# Designing a minibinder for the phosphocarrier protein HPr

The target is the phosphocarrier protein HPr from Oscillospiraceae.

Target sequence: MFTAQITVPNETGLHARPASALVRLCKQYQSSIHIRHGELDIDAKSIVRLLACGLSQHARIELVVEGEDEAEAGSAVAEFIRSLTD

Starting binder: QSFLELLNEDYNEARIFLKYFIAGVVGEKNEYAEAFFDILDEVIDEEQAESLQKIVKEIRKNGDVSKDTIYKFAKKISKKFRKKIKEKLSQ

Predicted complex (target, then binder):
């Protein structure tokens, strides 16, 4: 199981465009990929749930990845989120 | 009666979106909202995701969304949404 603590860095957060890109990235991997924020546990392969959550700047999230490719998936997704810019 | 059967029998785009989408956005635990989101994930594209985000922002700001706003979005995807419901019922 891969886990990482991430703070959303950019002012606009995971808005529609980067959220769509994140979903496409996550779908490349076999692993289950979840983002936990507060009491929410979000399937990162669901664009609707990502947008409904409204992950904004300074949101503290936990990335949880589990599967055969969890190390690769976890590293790629963590880098994507940490690298967000406006 | 399953949520898919309910939708197929009495589909109303505005009512369904106002009830189940808003419930999902505000974090209410609702099995119908979950099934509704699953269908949406299969039918919306990247351009519709931008429109959806505007609706989410309105709900977060005001605690609600106008019927006109949700109806316009729901009508835009209605054909694909209804087709997906029927596909799932035939499985």
């Amino acid at each position: 199981m891969f886990t990482a603590q991430i703070t959303v860095p950019n002012e606009t957060g995971l808005h529609a465009r980067p959220a769509s890109a994140l979903v496409r990235l996550c779908k490349q991997y076999q692993s289950s990929i979840h983002i936990r924020h507060g009491e929410l546990d979000i399937d990162a392969k669901s664009i609707v749930r990502l947008l409904a959550c409204g992950l904004s700047q300074h949101a503290r999230i936990e990335l949880v990845v589990e599967g055969e490719d969890e190390a690769e998936a976890g590293s790629a997704v963590a880098e994507f989120i940490r690298s967000l810019t406006d | 009666q399953s949520f898919l059967e309910l939708l197929n029998e009495d589909y109303n785009e505005a009512r369904i979106f106002l009830k189940y989408f808003i419930a999902g956005v505000v974090g209410e635990k609702n099995e119908y909202a979950e099934a509704f989101f699953d269908i949406l994930d299969e039918v919306i594209d990247e351009e519709q995701a931008e429109s959806l985000q505007k609706i989410v922002k309105e709900i977060r700001k005001n605690g609600d969304v106008s019927k006109d706003t949700i109806y316009k979005f729901a009508k835009k995807i209605s054909k694909k949404f209804r087709k997906k419901i029927k596909e799932k019922l035939s499985q």

Every structure and binding outcome here is computed from modeled complexes, and none is measured.

## Along helices 3 and 4

Step 1 applies I44Y and E46D to the starting binder, our first reference. Ile44 rests on the target's Ile47, while Glu46 touches its Ser20 and forms a salt bridge with its Arg24. Modeling the pair suggests poorer binding. Tyr44 still meets Ile47, and Asp46 keeps the salt bridge but loses Ser20. Either the shorter acid or the bulkier ring could be responsible.

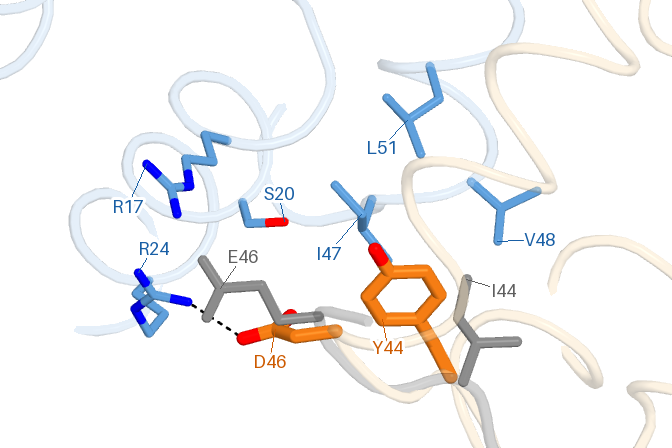
E46D and I44Y near the target's Ser20, Arg24 and Ile47, with old side chains gray, new ones orange and target residues blue. Here and below, any dashes link polar atoms that lie close in one sampled model; the text counts only contacts that most of the models share.

Step 2 combines F37W, L40Q and A49L. The binder's Phe37 lies against target Val48 and Arg49, its Leu40 against Val48, and its Ala49 grazes Ala16, Ser20, Ile47 and Leu51. This is probably a far worse binder. No reliable pose emerges, so crowding by the larger residues and a polar glutamine beside Val48 remain only possible explanations.

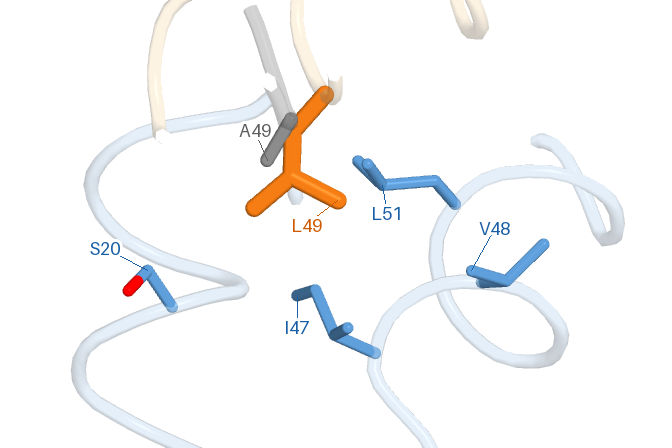
A49L beside the target's Ser20, Ile47, Val48 and Leu51.

Step 3 tries D41S, E46Q and A49V. Alongside the Glu46 and Ala49 contacts already described, the binder's Asp41 hydrogen-bonds to target Ser46 and the backbone of Ile47 and Val48, and pairs with Arg49. We'd expect binding far weaker than the reference's. Again the model cannot place the binder confidently. An acid suits the exposed backbone NH groups at the start of a helix, so losing Asp41 is a plausible cause, though not an isolated one.

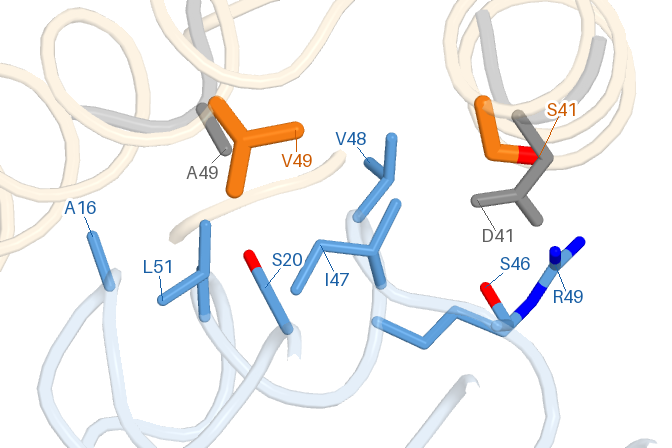
D41S and A49V, laid onto the reference pose, near the target's Ala16, Ser46, Val48 and Arg49.

Step 4 makes V25A, at a position without steady target contact, and E50V, where the glutamate leans on target Ala16. With these mutations, predicted binding is reduced. Val50 still touches Ala16, and Ala25 just reaches Ala52. The contacts explain little, although valine's weaker preference for helices may matter.

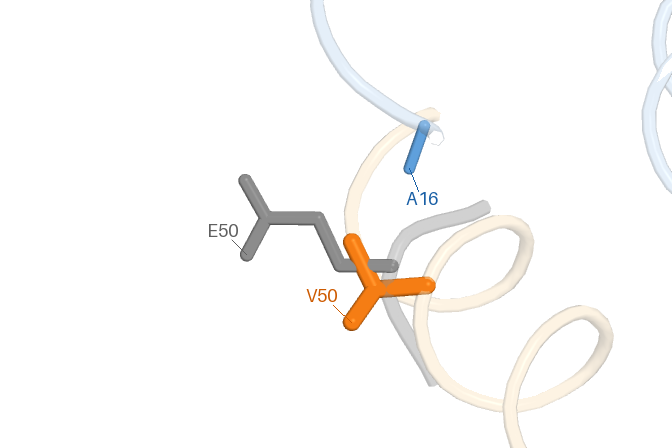
E50V next to the target's Ala16.

## Around the target's Val48 and Arg49

Step 5 brings F21L, E34D and F37M. Phe21 has no steady target contact, Glu34 holds target Arg49 through a salt bridge and a backbone hydrogen bond, and Phe37 covers Val48 and Arg49. The calculation suggests essentially unchanged binding, so the reference stays. Asp34 and Met37 reproduce the old contacts, implying that a shorter acid and a flexible hydrophobic chain can do these jobs.

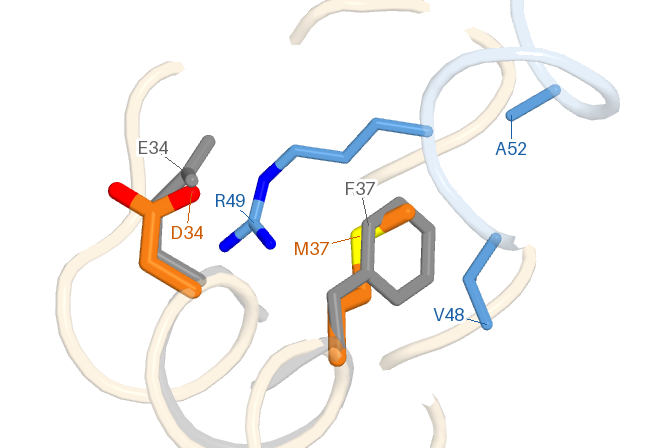
F37M and E34D with the target's Val48, Arg49 and Ala52.

Step 6 introduces E50I, L52M and R60L along helix 4. Glu50 touches target Ala16, Leu52 touches Val48, and Arg60 hydrogen-bonds to the backbone of Ala52 and Cys53. The prediction is a much worse binder, with no dependable pose. Leucine cannot donate arginine's side-chain hydrogen bonds, which may contribute, but the three mutations cannot be separated.

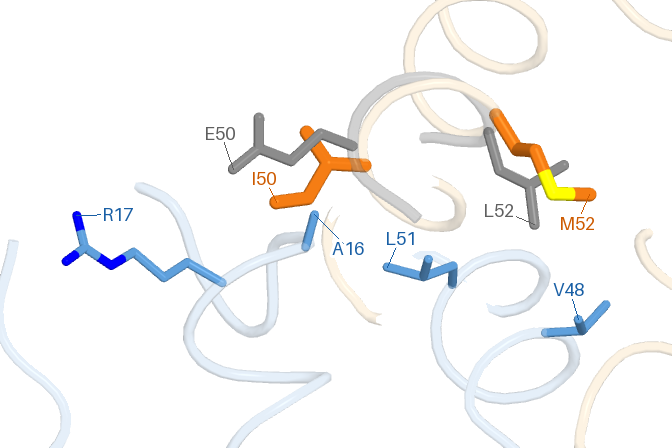
E50I and L52M, overlaid on the reference pose, near the target's Ala16, Arg17, Val48 and Leu51.

Step 7 pairs F37Y with L52H, replacing two hydrophobic residues that meet target Val48. For this variant, we'd expect binding to fall far below the reference's. Both new rings reach Val48, but Tyr37 misses Arg49, and the binder loses contacts with Ile47, Arg24 and His15. Polar groups probably fit poorly around this hydrophobic patch.

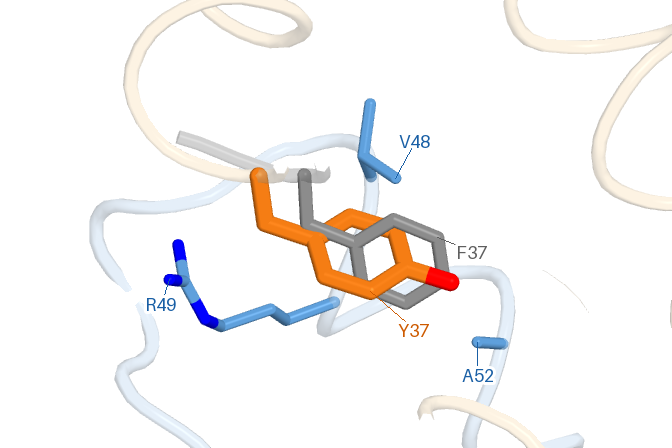
F37Y beside the target's Val48, Arg49 and Ala52.

Step 8 revisits F21L and F37M, now with K57D. Of the old residues, only Phe37 steadily touches the target, at Val48 and Arg49. Predicted binding is enhanced, and this variant becomes the reference. Met37 keeps both contacts, while the binder's Leu52 takes over from Gln53 against target Leu51. Comparison with step 5 points toward adding K57D or retaining Glu34, but Asp57 makes no steady contact and the cause is unclear.

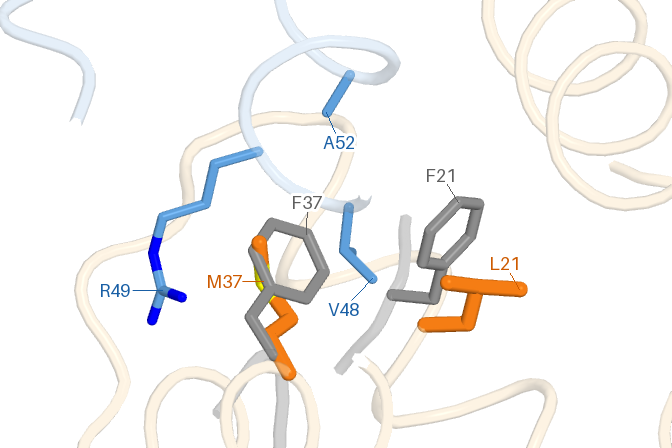
F37M and F21L, shown with the target's Val48, Arg49 and Ala52.

## Outer positions and the charged rim

Step 9 tests L18R in helix 2 and Y32N in helix 3, where neither old residue has a steady target contact. Modeling suggests better binding, and both mutations join the reference. The new residues make no steady contact either. An effect on the binder's own fold or surface charge is possible, but the interface offers no explanation.

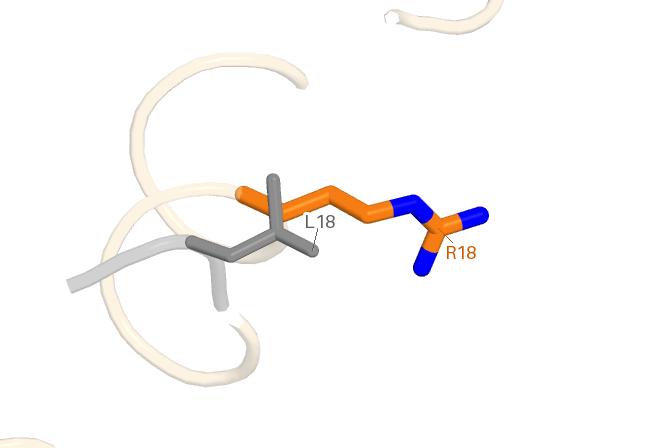
L18R, with no target residue near enough to draw.

Step 10 removes two negative charges with E34S and E46Q. Glu34 pairs with target Arg49, and Glu46 meets Ser20 and Arg24. This is probably a neutral change, and it is not kept. Ser34 hydrogen-bonds to Arg49 and retains the backbone bond, while Gln46 only brushes Arg17, Ser20 and Arg24. Neither salt bridge appears essential.

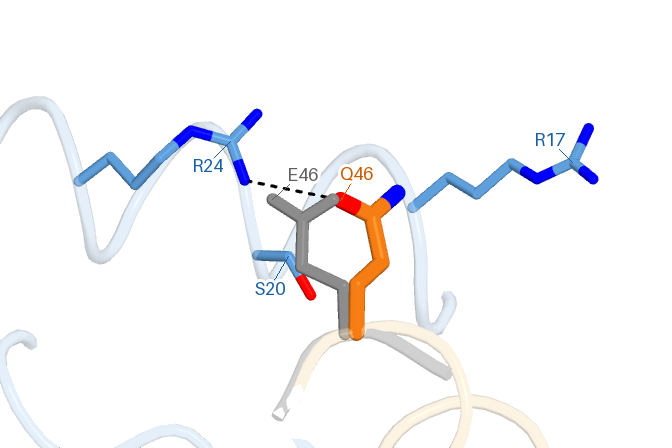
E46Q near the target's Arg17, Ser20 and Arg24.

Step 11 combines L6F, E34D and Q48E. Only Glu34 has a steady target partner, Arg49. We'd expect stronger binding than the reference's, so all three carry forward. Asp34 preserves both links to Arg49, and the binder's Arg60 trades a backbone hydrogen bond with target Cys53 for one with Leu51. Phe6 and Glu48 make no steady contact, and since E34D also featured in neutral step 5, no single mutation earns the credit.

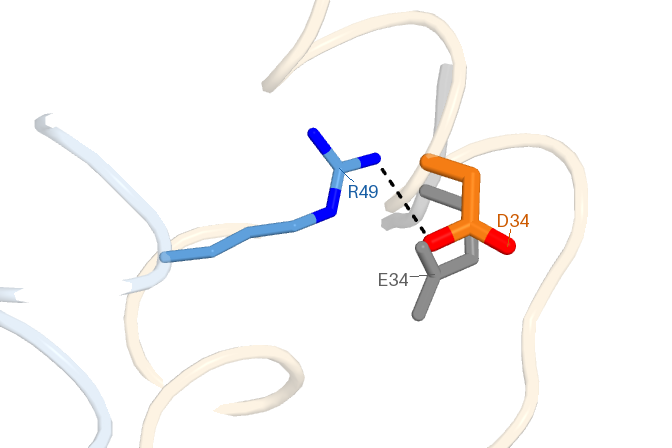
E34D beside the target's Arg49.

## From the target's Ala16 to its Ala52

Step 12 makes M37Q, Q53T and R60V. Met37 covers target Val48 and Arg49, Gln53 touches His15 and hydrogen-bonds to the Ala16 backbone, and Arg60 bonds to the backbone of Leu51 and Ala52. Following these mutations, computed binding is reduced. The pose shifts: Gln37 keeps only Val48, Thr53 moves to Leu51, and Val60 merely rests on Ala52. Despite some new contacts, Asp34 and Asp38 both release Arg49. The long polar side chains at 53 and 60 may have helped fix the binder's orientation.

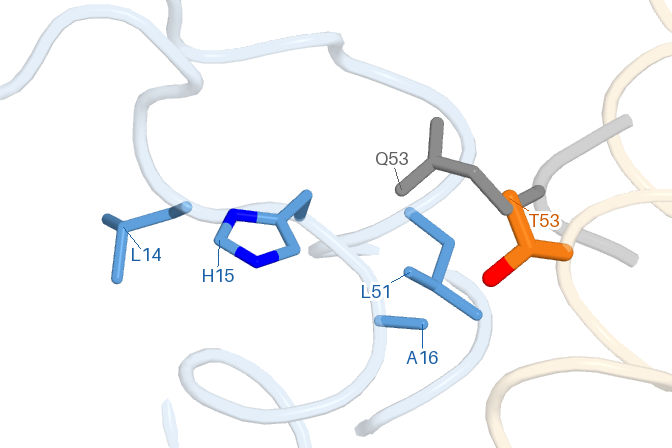
Q53T among the target's Leu14, His15, Ala16 and Leu51.

Step 13 tries L40V and A49Y. The binder's Leu40 contacts target Val48, and its Ala49 sits lightly against Ala16, Ser20, Ile47 and Leu51. The model suggests far poorer binding. Val40 keeps Val48 and Tyr49 presses on Ser20 and Ile47, but Glu50 loses Ala16 and Gln53 loses His15. The ring may wedge helix 4 away. All three variants that enlarge Ala49 fare much worse, though each carries other mutations.

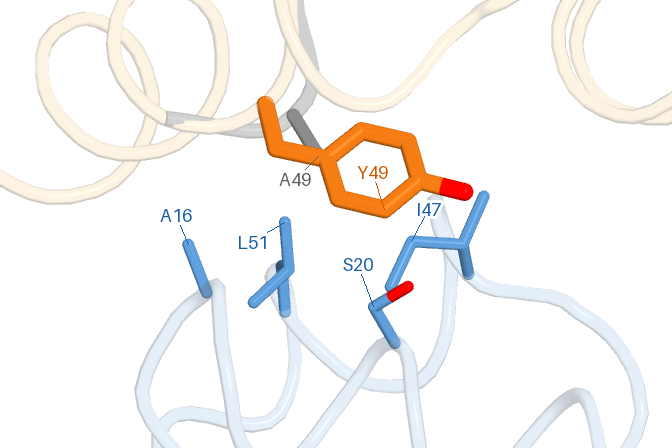
A49Y facing the target's Ala16, Ser20, Ile47 and Leu51.

Step 14 introduces V25K and G27Y. In the current reference, Val25 rests on target Ala52 and Gly27 skims the target's Leu40. This is probably a worse binder. Lys25 and Tyr27 only graze those same partners. Lysine's charge may suit Ala52 poorly, or the binder's loop may need glycine's flexibility.

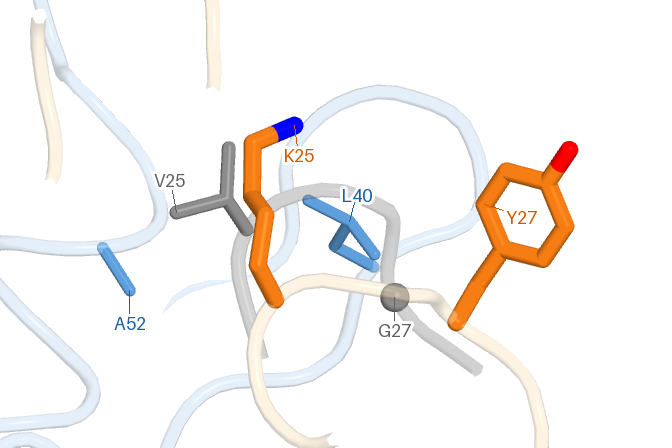
V25K and G27Y near the target's Leu40 and Ala52.

Step 15 applies D38E and E50R. Asp38 pairs with target Arg49, while Glu50 touches Ala16 and by now also pairs with Arg17. Here we'd expect weaker binding than the reference's. Glu38 has no steady contact, Arg50 keeps only Ala16, and both Asp34's backbone bond and Asp41's salt bridge to Arg49 disappear. The longer acid probably disturbs that cluster, and Arg50 may repel Arg17.

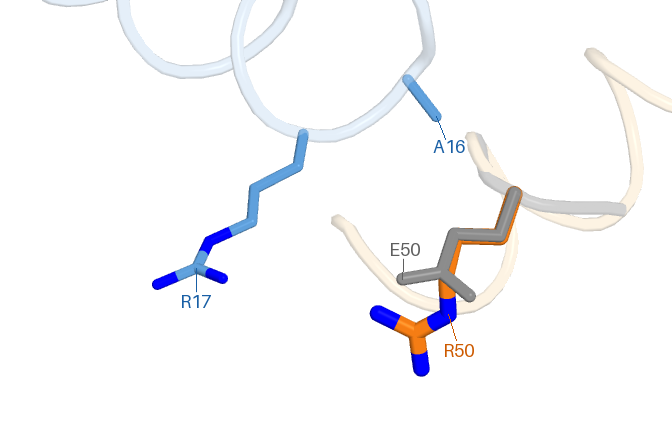
E50R beside the target's Ala16 and Arg17.

Step 16 pairs V25L with F36I. Val25 touches target Ala52, and Phe36 has no steady target contact. Predicted binding is about unaltered, so the reference stands. Leu25 lightly touches Val48 and Ala52, Ile36 makes no steady contact, and small gains and losses elsewhere seem to cancel.

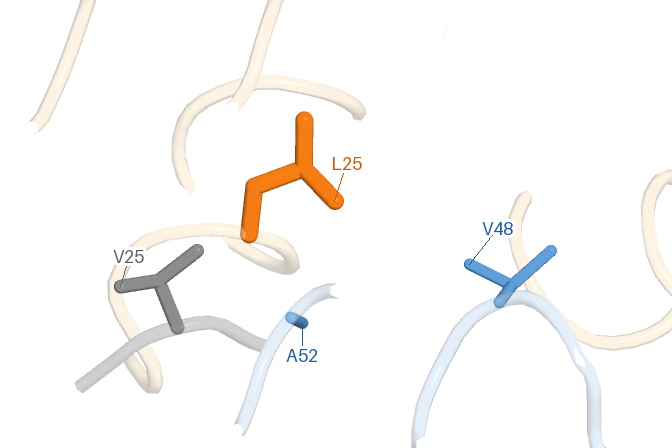
V25L near the target's Val48 and Ala52.

## The complete interface

The best design is the reference from step 11, carrying L6F, L18R, F21L, Y32N, E34D, F37M, Q48E and K57D. It is predicted to bind far better than the starting binder, with a confidently modeled interface.

Final binder: QSFLEFLNEDYNEARIFRKYLIAGVVGEKNENADAFMDILDEVIDEEEAESLQKIVDEIRKNGDVSKDTIYKFAKKISKKFRKKIKEKLSQ

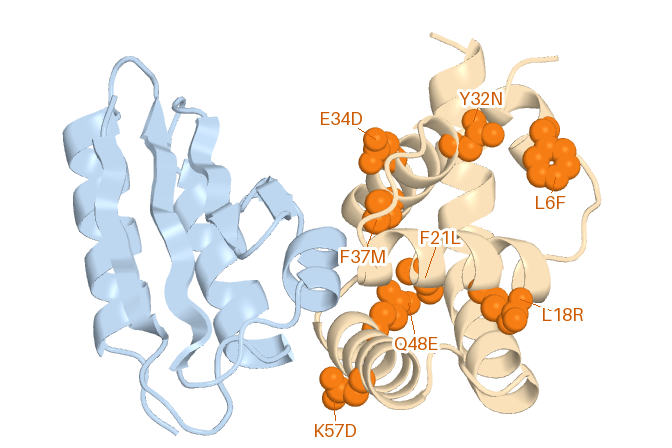
The final complex, with the target pale blue, the binder pale orange and side chains that differ from the start as orange spheres.

## What HPr wants from a binder

The predictions favor hydrophobic side chains around the target's Val48, Leu51 and Ala52, supplied by the binder's Val25, Met37, Leu40, Leu52 and Val56. Beside that patch, they favor acids: Asp41 at the target's Ser46 and neighboring backbone, with Asp38 and the more tolerant position 34 joining it around Arg49. On helix 4, they favor Glu50 facing target Arg17, a small Ala49, and the long hydrogen-bond donors Gln53 and Arg60 reaching the target's backbone.

The modeled gains preserve this core, and most retained mutations lie outside steady contact, so outer positions are worth exploring. Because mutations always came in groups, the cautions are inferences: avoid bulk at binder position 49, polar residues against target Val48, positive charge opposite Arg17, and replacing Asp38, Asp41, Gln53 or Arg60.